Editing a nanobody against ribosomal protein uS10

The starting design is a 126-residue nanobody modelled with all three of its CDR loops against uS10, a protein of the bacterial small ribosomal subunit. Every structure and every effect on binding described here is computed, not measured. Residues are numbered sequentially along each chain, without an antibody numbering scheme.

Target sequence: MAKQEKQPKSARQKIRIRLKGYDQRLLDRSTGDIVETAKRTGAAIAGPIPLPTSCEKFTVLRSPNIDRKSREQFEIRTHRRLIDILNPTSKTIDALKTLTLPAGVDIKIKA

Starting design: QVQLVESGGGLVQAGGSLRLSCAASGRTSSLFTMGWFRQAQGKEREFVATIILEYGSTYYTNSVKGRFTISRDDATNTVYLQMNSLKPEDTAIYYCAAAKEISLNPSRWLKSMDYWGQGTQVTVSS

In silico complex, binder last:
Amino acid sequence: MAKQEKQPKSARQKIRIRLKGYDQRLLDRSTGDIVETAKRTGAAIAGPIPLPTSCEKFTVLRSPNIDRKSREQFEIRTHRRLIDILNPTSKTIDALKTLTLPAGVDIKIKA
Amino acid sequence: QVQLVESGGGLVQAGGSLRLSCAASGRTSSLFTMGWFRQAQGKEREFVATIILEYGSTYYTNSVKGRFTISRDDATNTVYLQMNSLKPEDTAIYYCAAAKEISLNPSRWLKSMDYWGQGTQVTVSS
């Protein structure tokens, strides 16, 4: 019947939000803010789901000298969460734009 | 993958208007956002405007709010930047860009773009 449906194959009925940060408490607080915001705009939520933590290791020399005991090894752990927002509207996107995000949390959105 | 072709740049007097176009081709169904960045001579490339393709939400840098309008033609995968009340400080190479995802932090938008056009020169004379 409506063969000229204006639905592209993109995931326009779902947006996927990936959160990452170094502080799990800030990350989970930001996750909650996003869920609350989506619900206020009438969208449904799937998740939040914890994703595997990534770990980057590096060695830093504290001095240009050859003292091997001046080496330090550091790890950076990046925690991740996934939220799917179902049936979002432009209202939902605009509300997410106005969210105040703490430093150290990066939030990415894709369709 | 995705190719972006800008057009519409040129020379214009202060107070004038230009409309830039960016046509996207290739695997465009994966794109979440398209937008415009600009780079003046001797300066870093900076964000100008973006649009969330399927939702129509728009974002502008403060210096262009009220003067520039980003819009999309859904039928042709083309994004436009209508630039009104142009000033000499708007002189720059304007780049179309597109991404499969976008950060909510605007300071990260430049580095998150997946595809770039070749740029079109806009020169605003005083």

The nanobody's CDR3 runs alongside a target strand, with backbone hydrogen bonds from binder Ile102 to target Ile109 and from binder Leu104 to target Ile107. On either side, binder Glu101 and Arg108 form salt bridges with target Arg18 and Asp106, respectively. Phe32 of CDR1 rests on the target's C-terminal residues, while Tyr55, Ser57 and Tyr59 of CDR2 meet a target helix and its neighbouring residues. Each trial is made on the best design so far, called the reference, and is compared with it.

Trial 1 introduces F32N/S57D, and the predicted effect on binding is strongly negative. The model can no longer place the binder with confidence. In the reference, binder Phe32 lies against target Ile109, Lys110 and Ala111, and binder Ser57 hydrogen bonds to target Asp94. Asparagine offers less nonpolar surface, and aspartate would face another acid. Either could be responsible, and neither is kept.

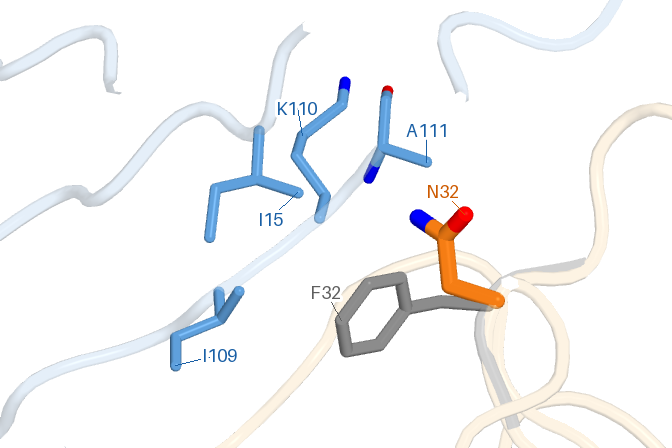
F32N overlaid on the reference pose near target Ile15, Ile109, Lys110 and Ala111, with the old side chain in gray, the new one in orange and target residues in blue. The close-ups each come from a single predicted structure, whose polar contacts are dashed; the description keeps to bonds found in a majority of the models.

In trial 2, swapping S57P/R108Y into the reference is predicted to impair binding severely, and no reliable pose emerges. Proline lacks the hydroxyl that serine offers target Asp94 and also constrains the loop, while tyrosine cannot form arginine's salt bridge with target Asp106. Because these polar links go together, their separate costs are unknown.

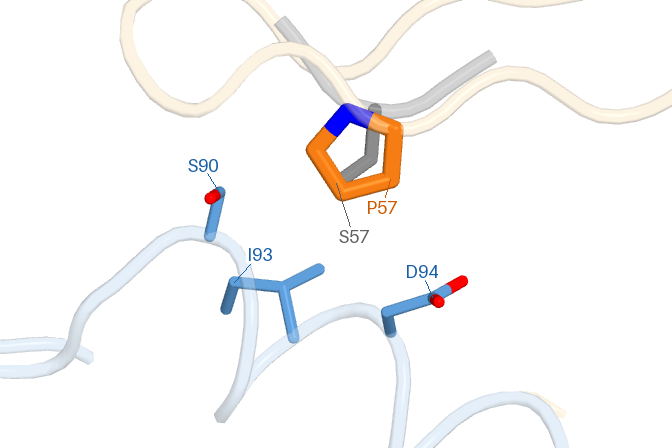
S57P beside target Ser90, Ile93 and Asp94.

Trial 3 makes E101Q, which amounts to a large downgrade in predicted binding and leaves the docking uncertain. Binder Glu101 pairs with target Arg18 and lies against target Lys110. Glutamine has almost the same size and shape but is neutral, so the result suggests that this basic patch needs a negative charge opposite it.

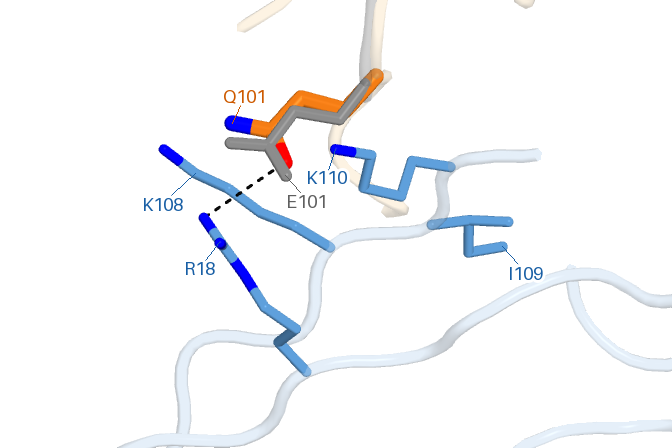
E101Q among target Arg18, Lys108, Ile109 and Lys110.

Under the I102L variant of trial 4, interaction with the target is predicted to be favoured. Both residues make the same backbone hydrogen bond with target Ile109, so the contacts do not explain the gain. Leucine branches one carbon farther from the backbone than isoleucine, which may let it settle more easily against the strand. This variant becomes the reference.

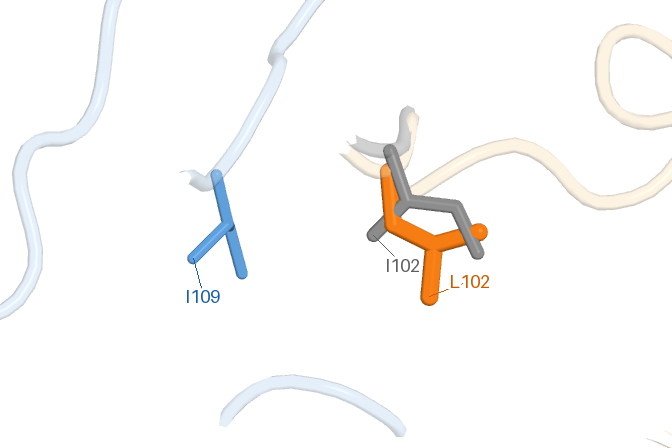
I102L next to target Ile109.

Trial 5 makes L102V, which is predicted to bind worse than the reference. The backbone bond to target Ile109 again persists. Valine and isoleucine both branch at the beta carbon and both trail leucine, which hints that side-chain shape matters here as well as hydrophobicity. Leu102 stays.

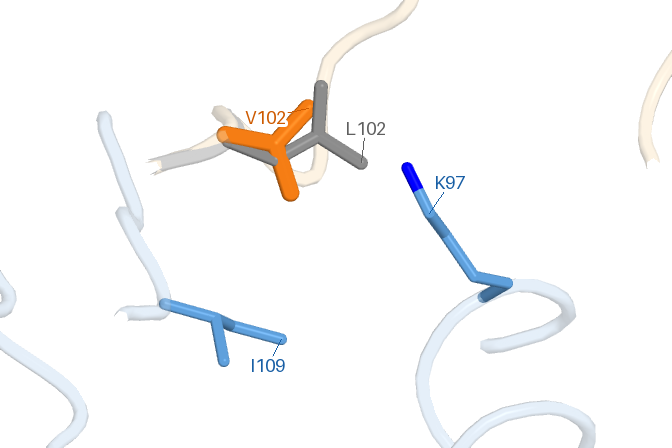
L102V with target Lys97 and Ile109.

Trial 6 introduces R108K, and its computed effect on binding is about neutral. Lysine preserves the salt bridge with target Asp106, although it makes less close contact with that residue than arginine does. A positive charge on a long, flexible side chain seems sufficient. With no clear gain, the reference keeps Arg108.

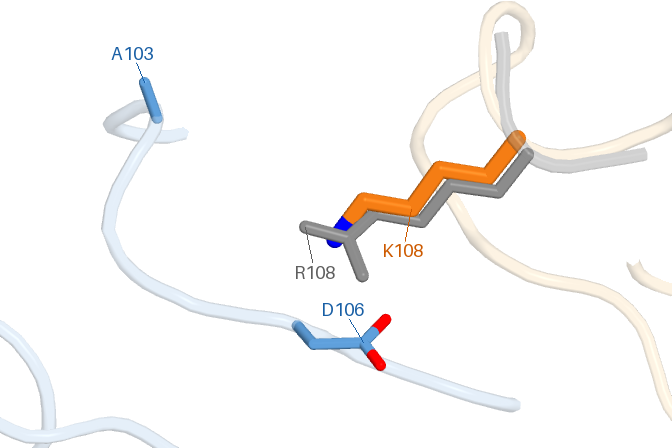
R108K near target Ala103 and Asp106.

In trial 7, swapping in S57D/K100R is expected to weaken binding sharply, and the binder finds no dependable placement. Binder Lys100 only grazes target Lys110, and arginine retains its charge. The likelier cause is aspartate replacing the serine that bonds to target Asp94, bringing like charges together. Still, S57D has not been tested alone, so this remains an inference.

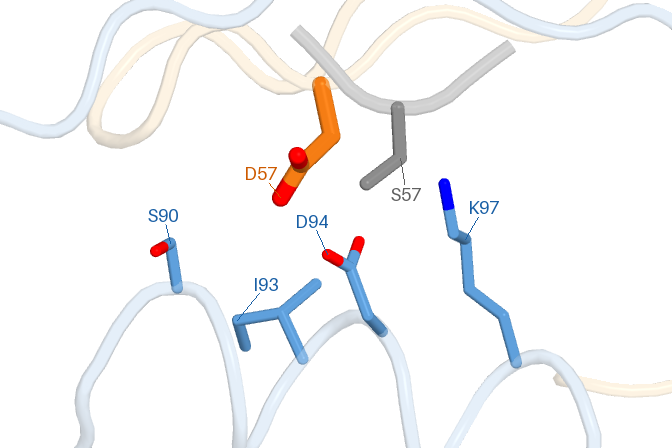
S57D facing target Ser90, Ile93, Asp94 and Lys97.

Trial 8 makes Y55N, a major downgrade in modelled binding that leaves the pose unresolved. Binder Tyr55 spreads across target Ile15, Pro88, Thr89, Ser90 and Ile93, where a loop enters the helix. A short polar amide probably cannot cover this broad, partly nonpolar surface as the aromatic ring does.

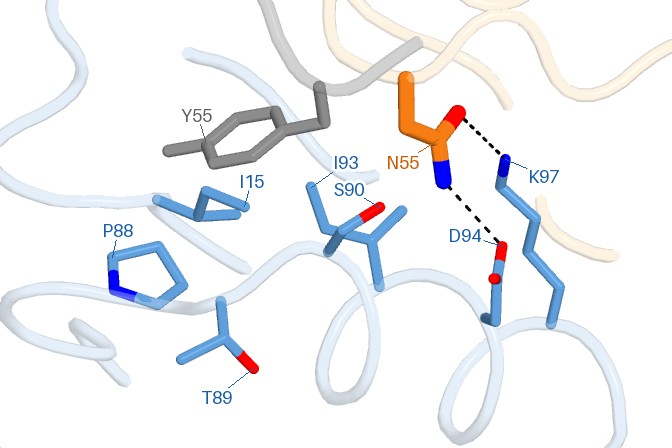
Y55N with target Ile15, Pro88, Thr89, Ser90, Ile93, Asp94 and Lys97.

Under the L104E variant of trial 9, the predicted interaction is strongly disfavoured, and the model loses confidence in the complex. Binder Leu104 nestles among target Leu101, Ile107 and Ile109 while its backbone bonds to Ile107. Glutamate could in principle make the same backbone bond, but its carboxylate would have to shed water to enter a hydrophobic pocket. That cost plausibly explains the loss.

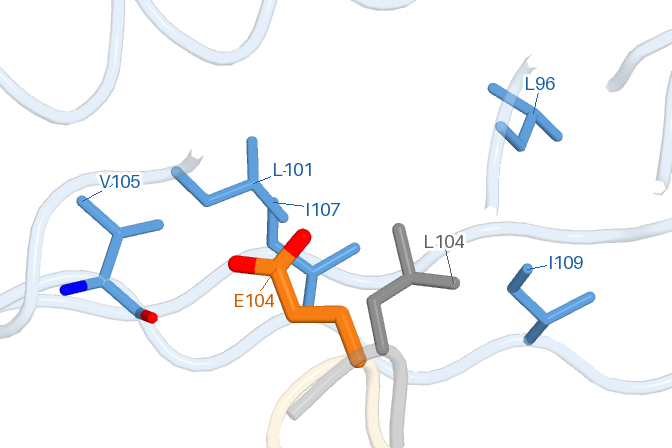
L104E overlaid on the reference pose among target Leu96, Leu101, Val105, Ile107 and Ile109.

Trial 10 combines I52Y/S103K and is predicted to bind far worse than the reference, with no trustworthy pose. Both original residues make only light contact, binder Ile52 with target Ile93 and binder Ser103 with the target strand from Asp106 to Lys108. Tyrosine may crowd the helix, or lysine may be repelled by target Lys108. The pair cannot distinguish these explanations, but it shows that lightly touching positions are not necessarily free to change.

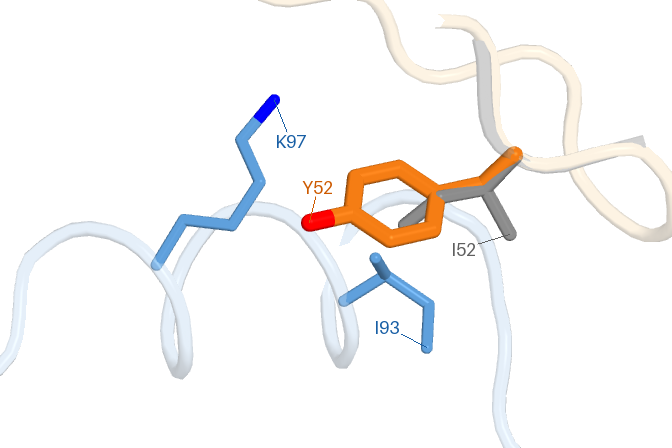
I52Y overlaid on the reference pose beside target Ile93 and Lys97.

Trial 11 introduces F32V, and the predicted effect on binding is steeply negative. The binder's position becomes uncertain once the ring that lay on target Ile109, Lys110 and Ala111 is gone. Valine is still hydrophobic, so nonpolar character alone appears insufficient. The site probably needs the reach and flat face of phenylalanine.

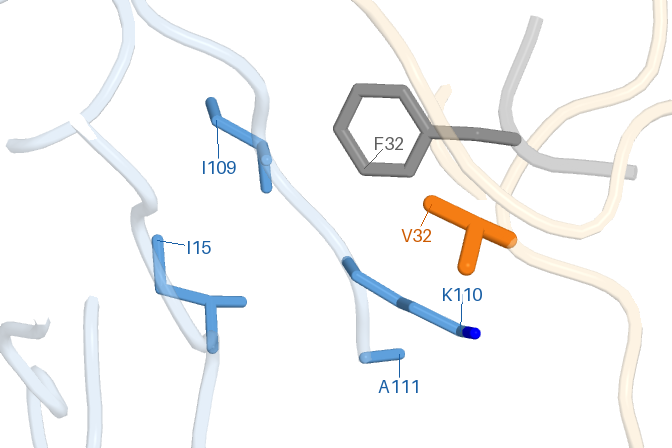
F32V near target Ile15, Ile109, Lys110 and Ala111.

In trial 12, swapping L102I/L104M into the reference is predicted to impair binding. Both backbone hydrogen bonds survive, and methionine occupies the same pocket as leucine, also reaching target Leu96. Returning to Ile102 undoes the gain of trial 4 and could account for the decline by itself. The pocket accommodates methionine in the model, but nothing shows it to be an improvement, and neither edit is kept.

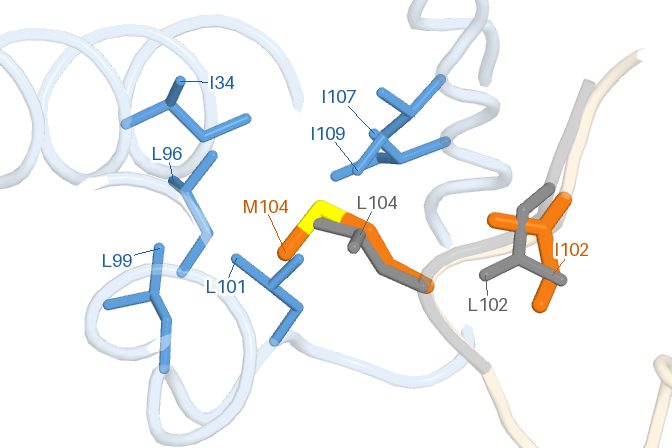
L102I/L104M with target Ile34, Leu96, Leu99, Leu101, Ile107 and Ile109.

Trial 13 makes F32D/L102I, a severe downgrade in expected binding for which no pose is convincing. Ile102 is compatible with the starting pose, so suspicion falls mainly on Asp32. A small charged side chain would leave exposed much of the surface around target Ile109 that phenylalanine covers.

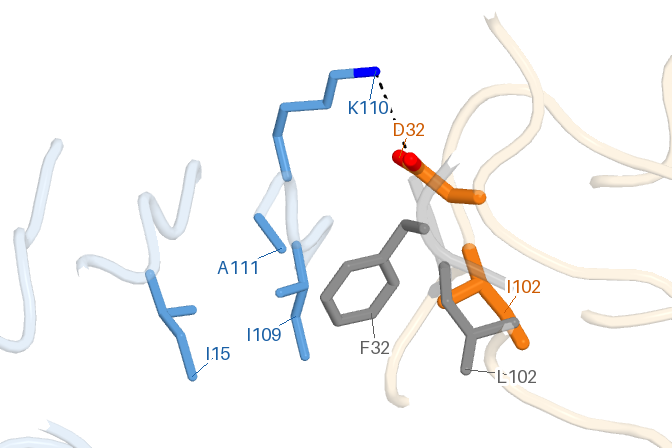
F32D/L102I with target Ile15, Ile109, Lys110 and Ala111.

Under the Y55F/E101S variant of trial 14, the computed interaction is heavily disfavoured, and the binder has no well-defined placement. Serine removes the charge that pairs with target Arg18, along with the length that reaches target Lys108 and Lys110. Given trial 3, that could be enough. Phenylalanine keeps the ring at binder position 55, and whether the missing hydroxyl matters remains open.

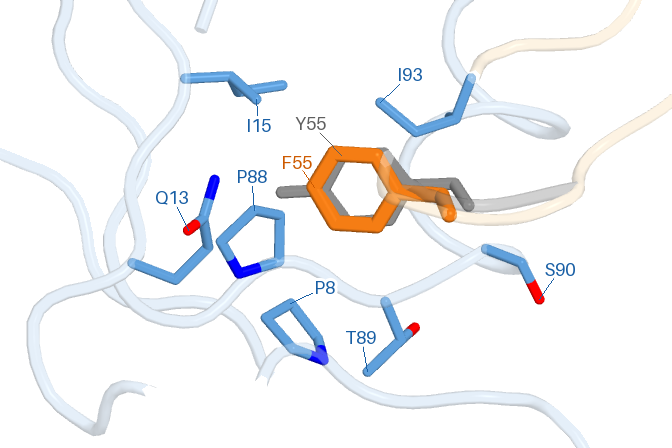
Y55F with target Pro8, Gln13, Ile15, Pro88, Thr89, Ser90 and Ile93.

Trial 15 combines I52V/S103D and is predicted to bind far better than the reference. Binder Val52 lightly touches target Ile93 and Lys97. Binder Asp103 now lies against target Lys108, where opposite charges may help, though it also sits close to the like charge of target Asp106. Elsewhere, binder Phe32 gains contact with target Ile15, and binder Leu102 closes onto target Ile109. Target Lys97 trades a hydrogen bond with the backbone of binder Thr58 for one with binder Ser57. These changes suggest a small reseating of the interface, which cannot be credited to either edit alone. Both are carried into the new reference.

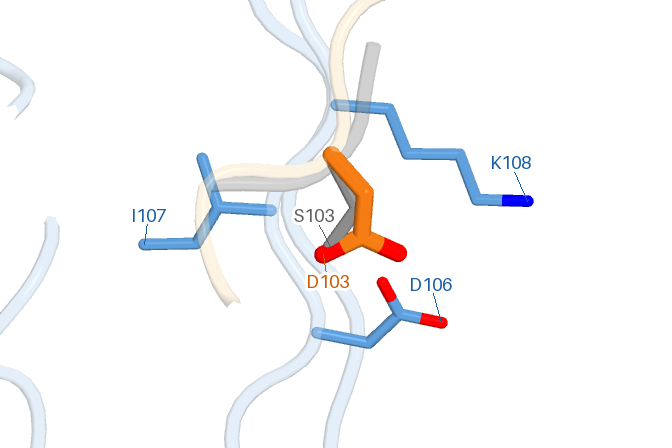
S103D beside target Asp106, Ile107 and Lys108.

Trial 16 introduces D103T, and its predicted effect on binding is negative. Threonine removes the like-charge pairing with target Asp106, but it loses the contact with target Lys108 and only brushes the strand. With Val52 held constant, this suggests that what aspartate gains from the lysine outweighs any repulsion. Asp103 stays.

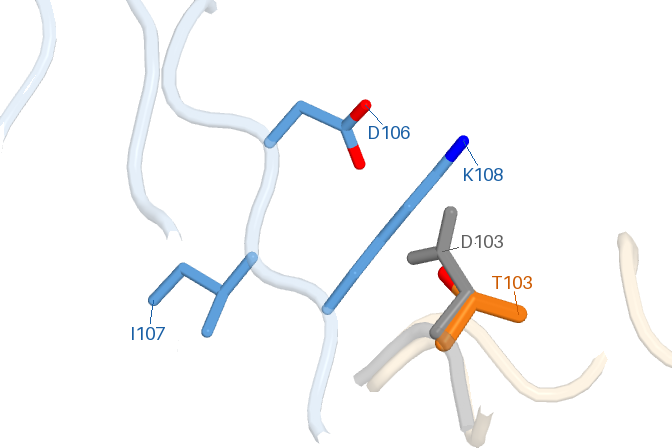
D103T beside target Asp106, Ile107 and Lys108.

In trial 17, swapping in D103T/R108Y is predicted to impair binding greatly. Thr103 again only skims the strand, and binder Tyr108 makes no lasting contact with the target. A new contact between binder Leu104 and target Lys97 does not compensate. The decline exceeds that of D103T alone, which points to an added cost from losing the salt bridge with target Asp106.

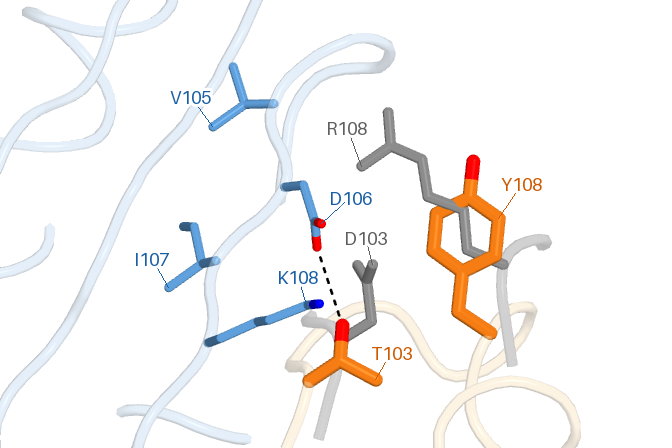
D103T/R108Y along target Val105, Asp106, Ile107 and Lys108.

Trial 18 makes F32E, a large downgrade in predicted binding that leaves the model unsure where the binder sits. In the reference, the ring covers target Ile15 as well as Ile109, Lys110 and Ala111. Glutamate might seem a good partner for that lysine, but any attraction apparently fails to replace the nonpolar contact.

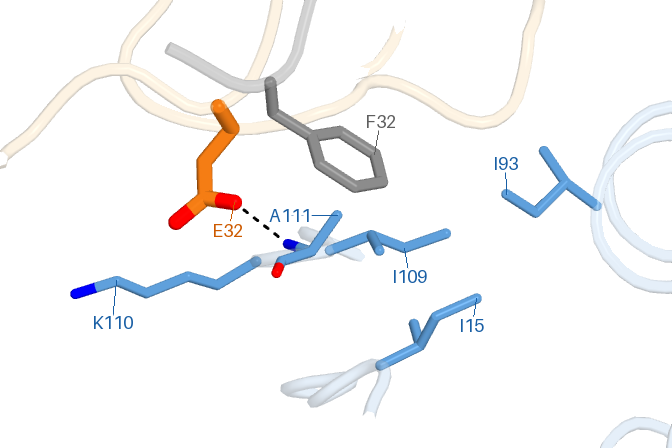
F32E among target Ile15, Ile93, Ile109, Lys110 and Ala111.

Under the F32Q/D103G variant of trial 19, the predicted interaction is strongly disfavoured, and no credible pose remains. Glutamine removes the aromatic ring, while glycine gives up the side-chain contact with target Lys108 and may loosen CDR3. Other substitutions at each position have already fared poorly alone, so both edits may contribute.

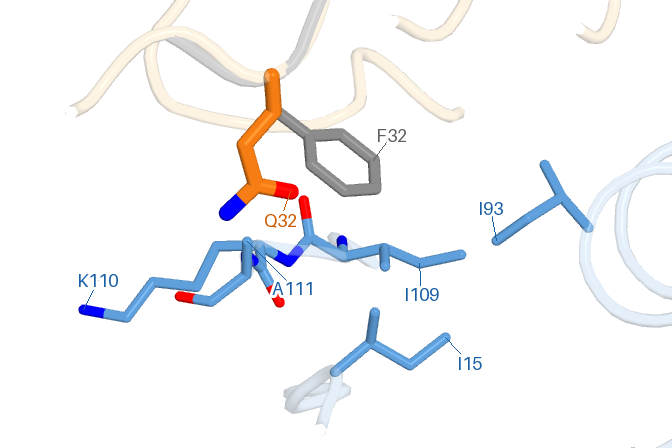
F32Q overlaid on the reference pose near target Ile15, Ile93, Ile109, Lys110 and Ala111.

The best design overall is that of trial 15, carrying I52V/I102L/S103D relative to the start. Its interface is modelled with confidence, and it is predicted to bind far better than the starting design.

Final design: QVQLVESGGGLVQAGGSLRLSCAASGRTSSLFTMGWFRQAQGKEREFVATIVLEYGSTYYTNSVKGRFTISRDDATNTVYLQMNSLKPEDTAIYYCAAAKELDLNPSRWLKSMDYWGQGTQVTVSS

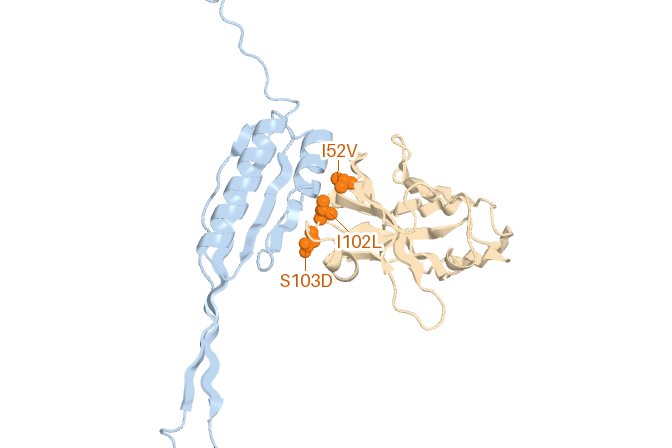
The whole final complex, with the target in pale blue, the binder in pale orange and the side chains that differ from the start as orange spheres.

Against this target, the predictions favour a CDR3 that pairs its backbone with target Ile107 and Ile109 and supplies well-shaped hydrophobic side chains. Leucine at binder position 102 outperforms beta-branched residues, and leucine at 104 fills the pocket formed by target Leu96, Leu101, Ile107 and Ile109. Around this core, the favoured charges are glutamate at binder position 101 for target Arg18, aspartate at 103 for target Lys108, and arginine or lysine at 108 for target Asp106.

In the other loops, the predictions favour aromatic rings, with binder Phe32 over target Ile15 and the C-terminus and binder Tyr55 at the start of the helix. Serine at binder position 57 suits target Asp94 and Lys97, and valine at 52 accompanies the best result, although neither is tested alone. The clearest changes to avoid are smaller or polar replacements for Phe32, a short polar residue in place of Tyr55, a charge in the Leu104 pocket, and loss of the charges at binder positions 101, 103 and 108. Aspartate or proline at 57, tyrosine at 52 and lysine at 103 are also suspect, though that evidence comes only from paired edits.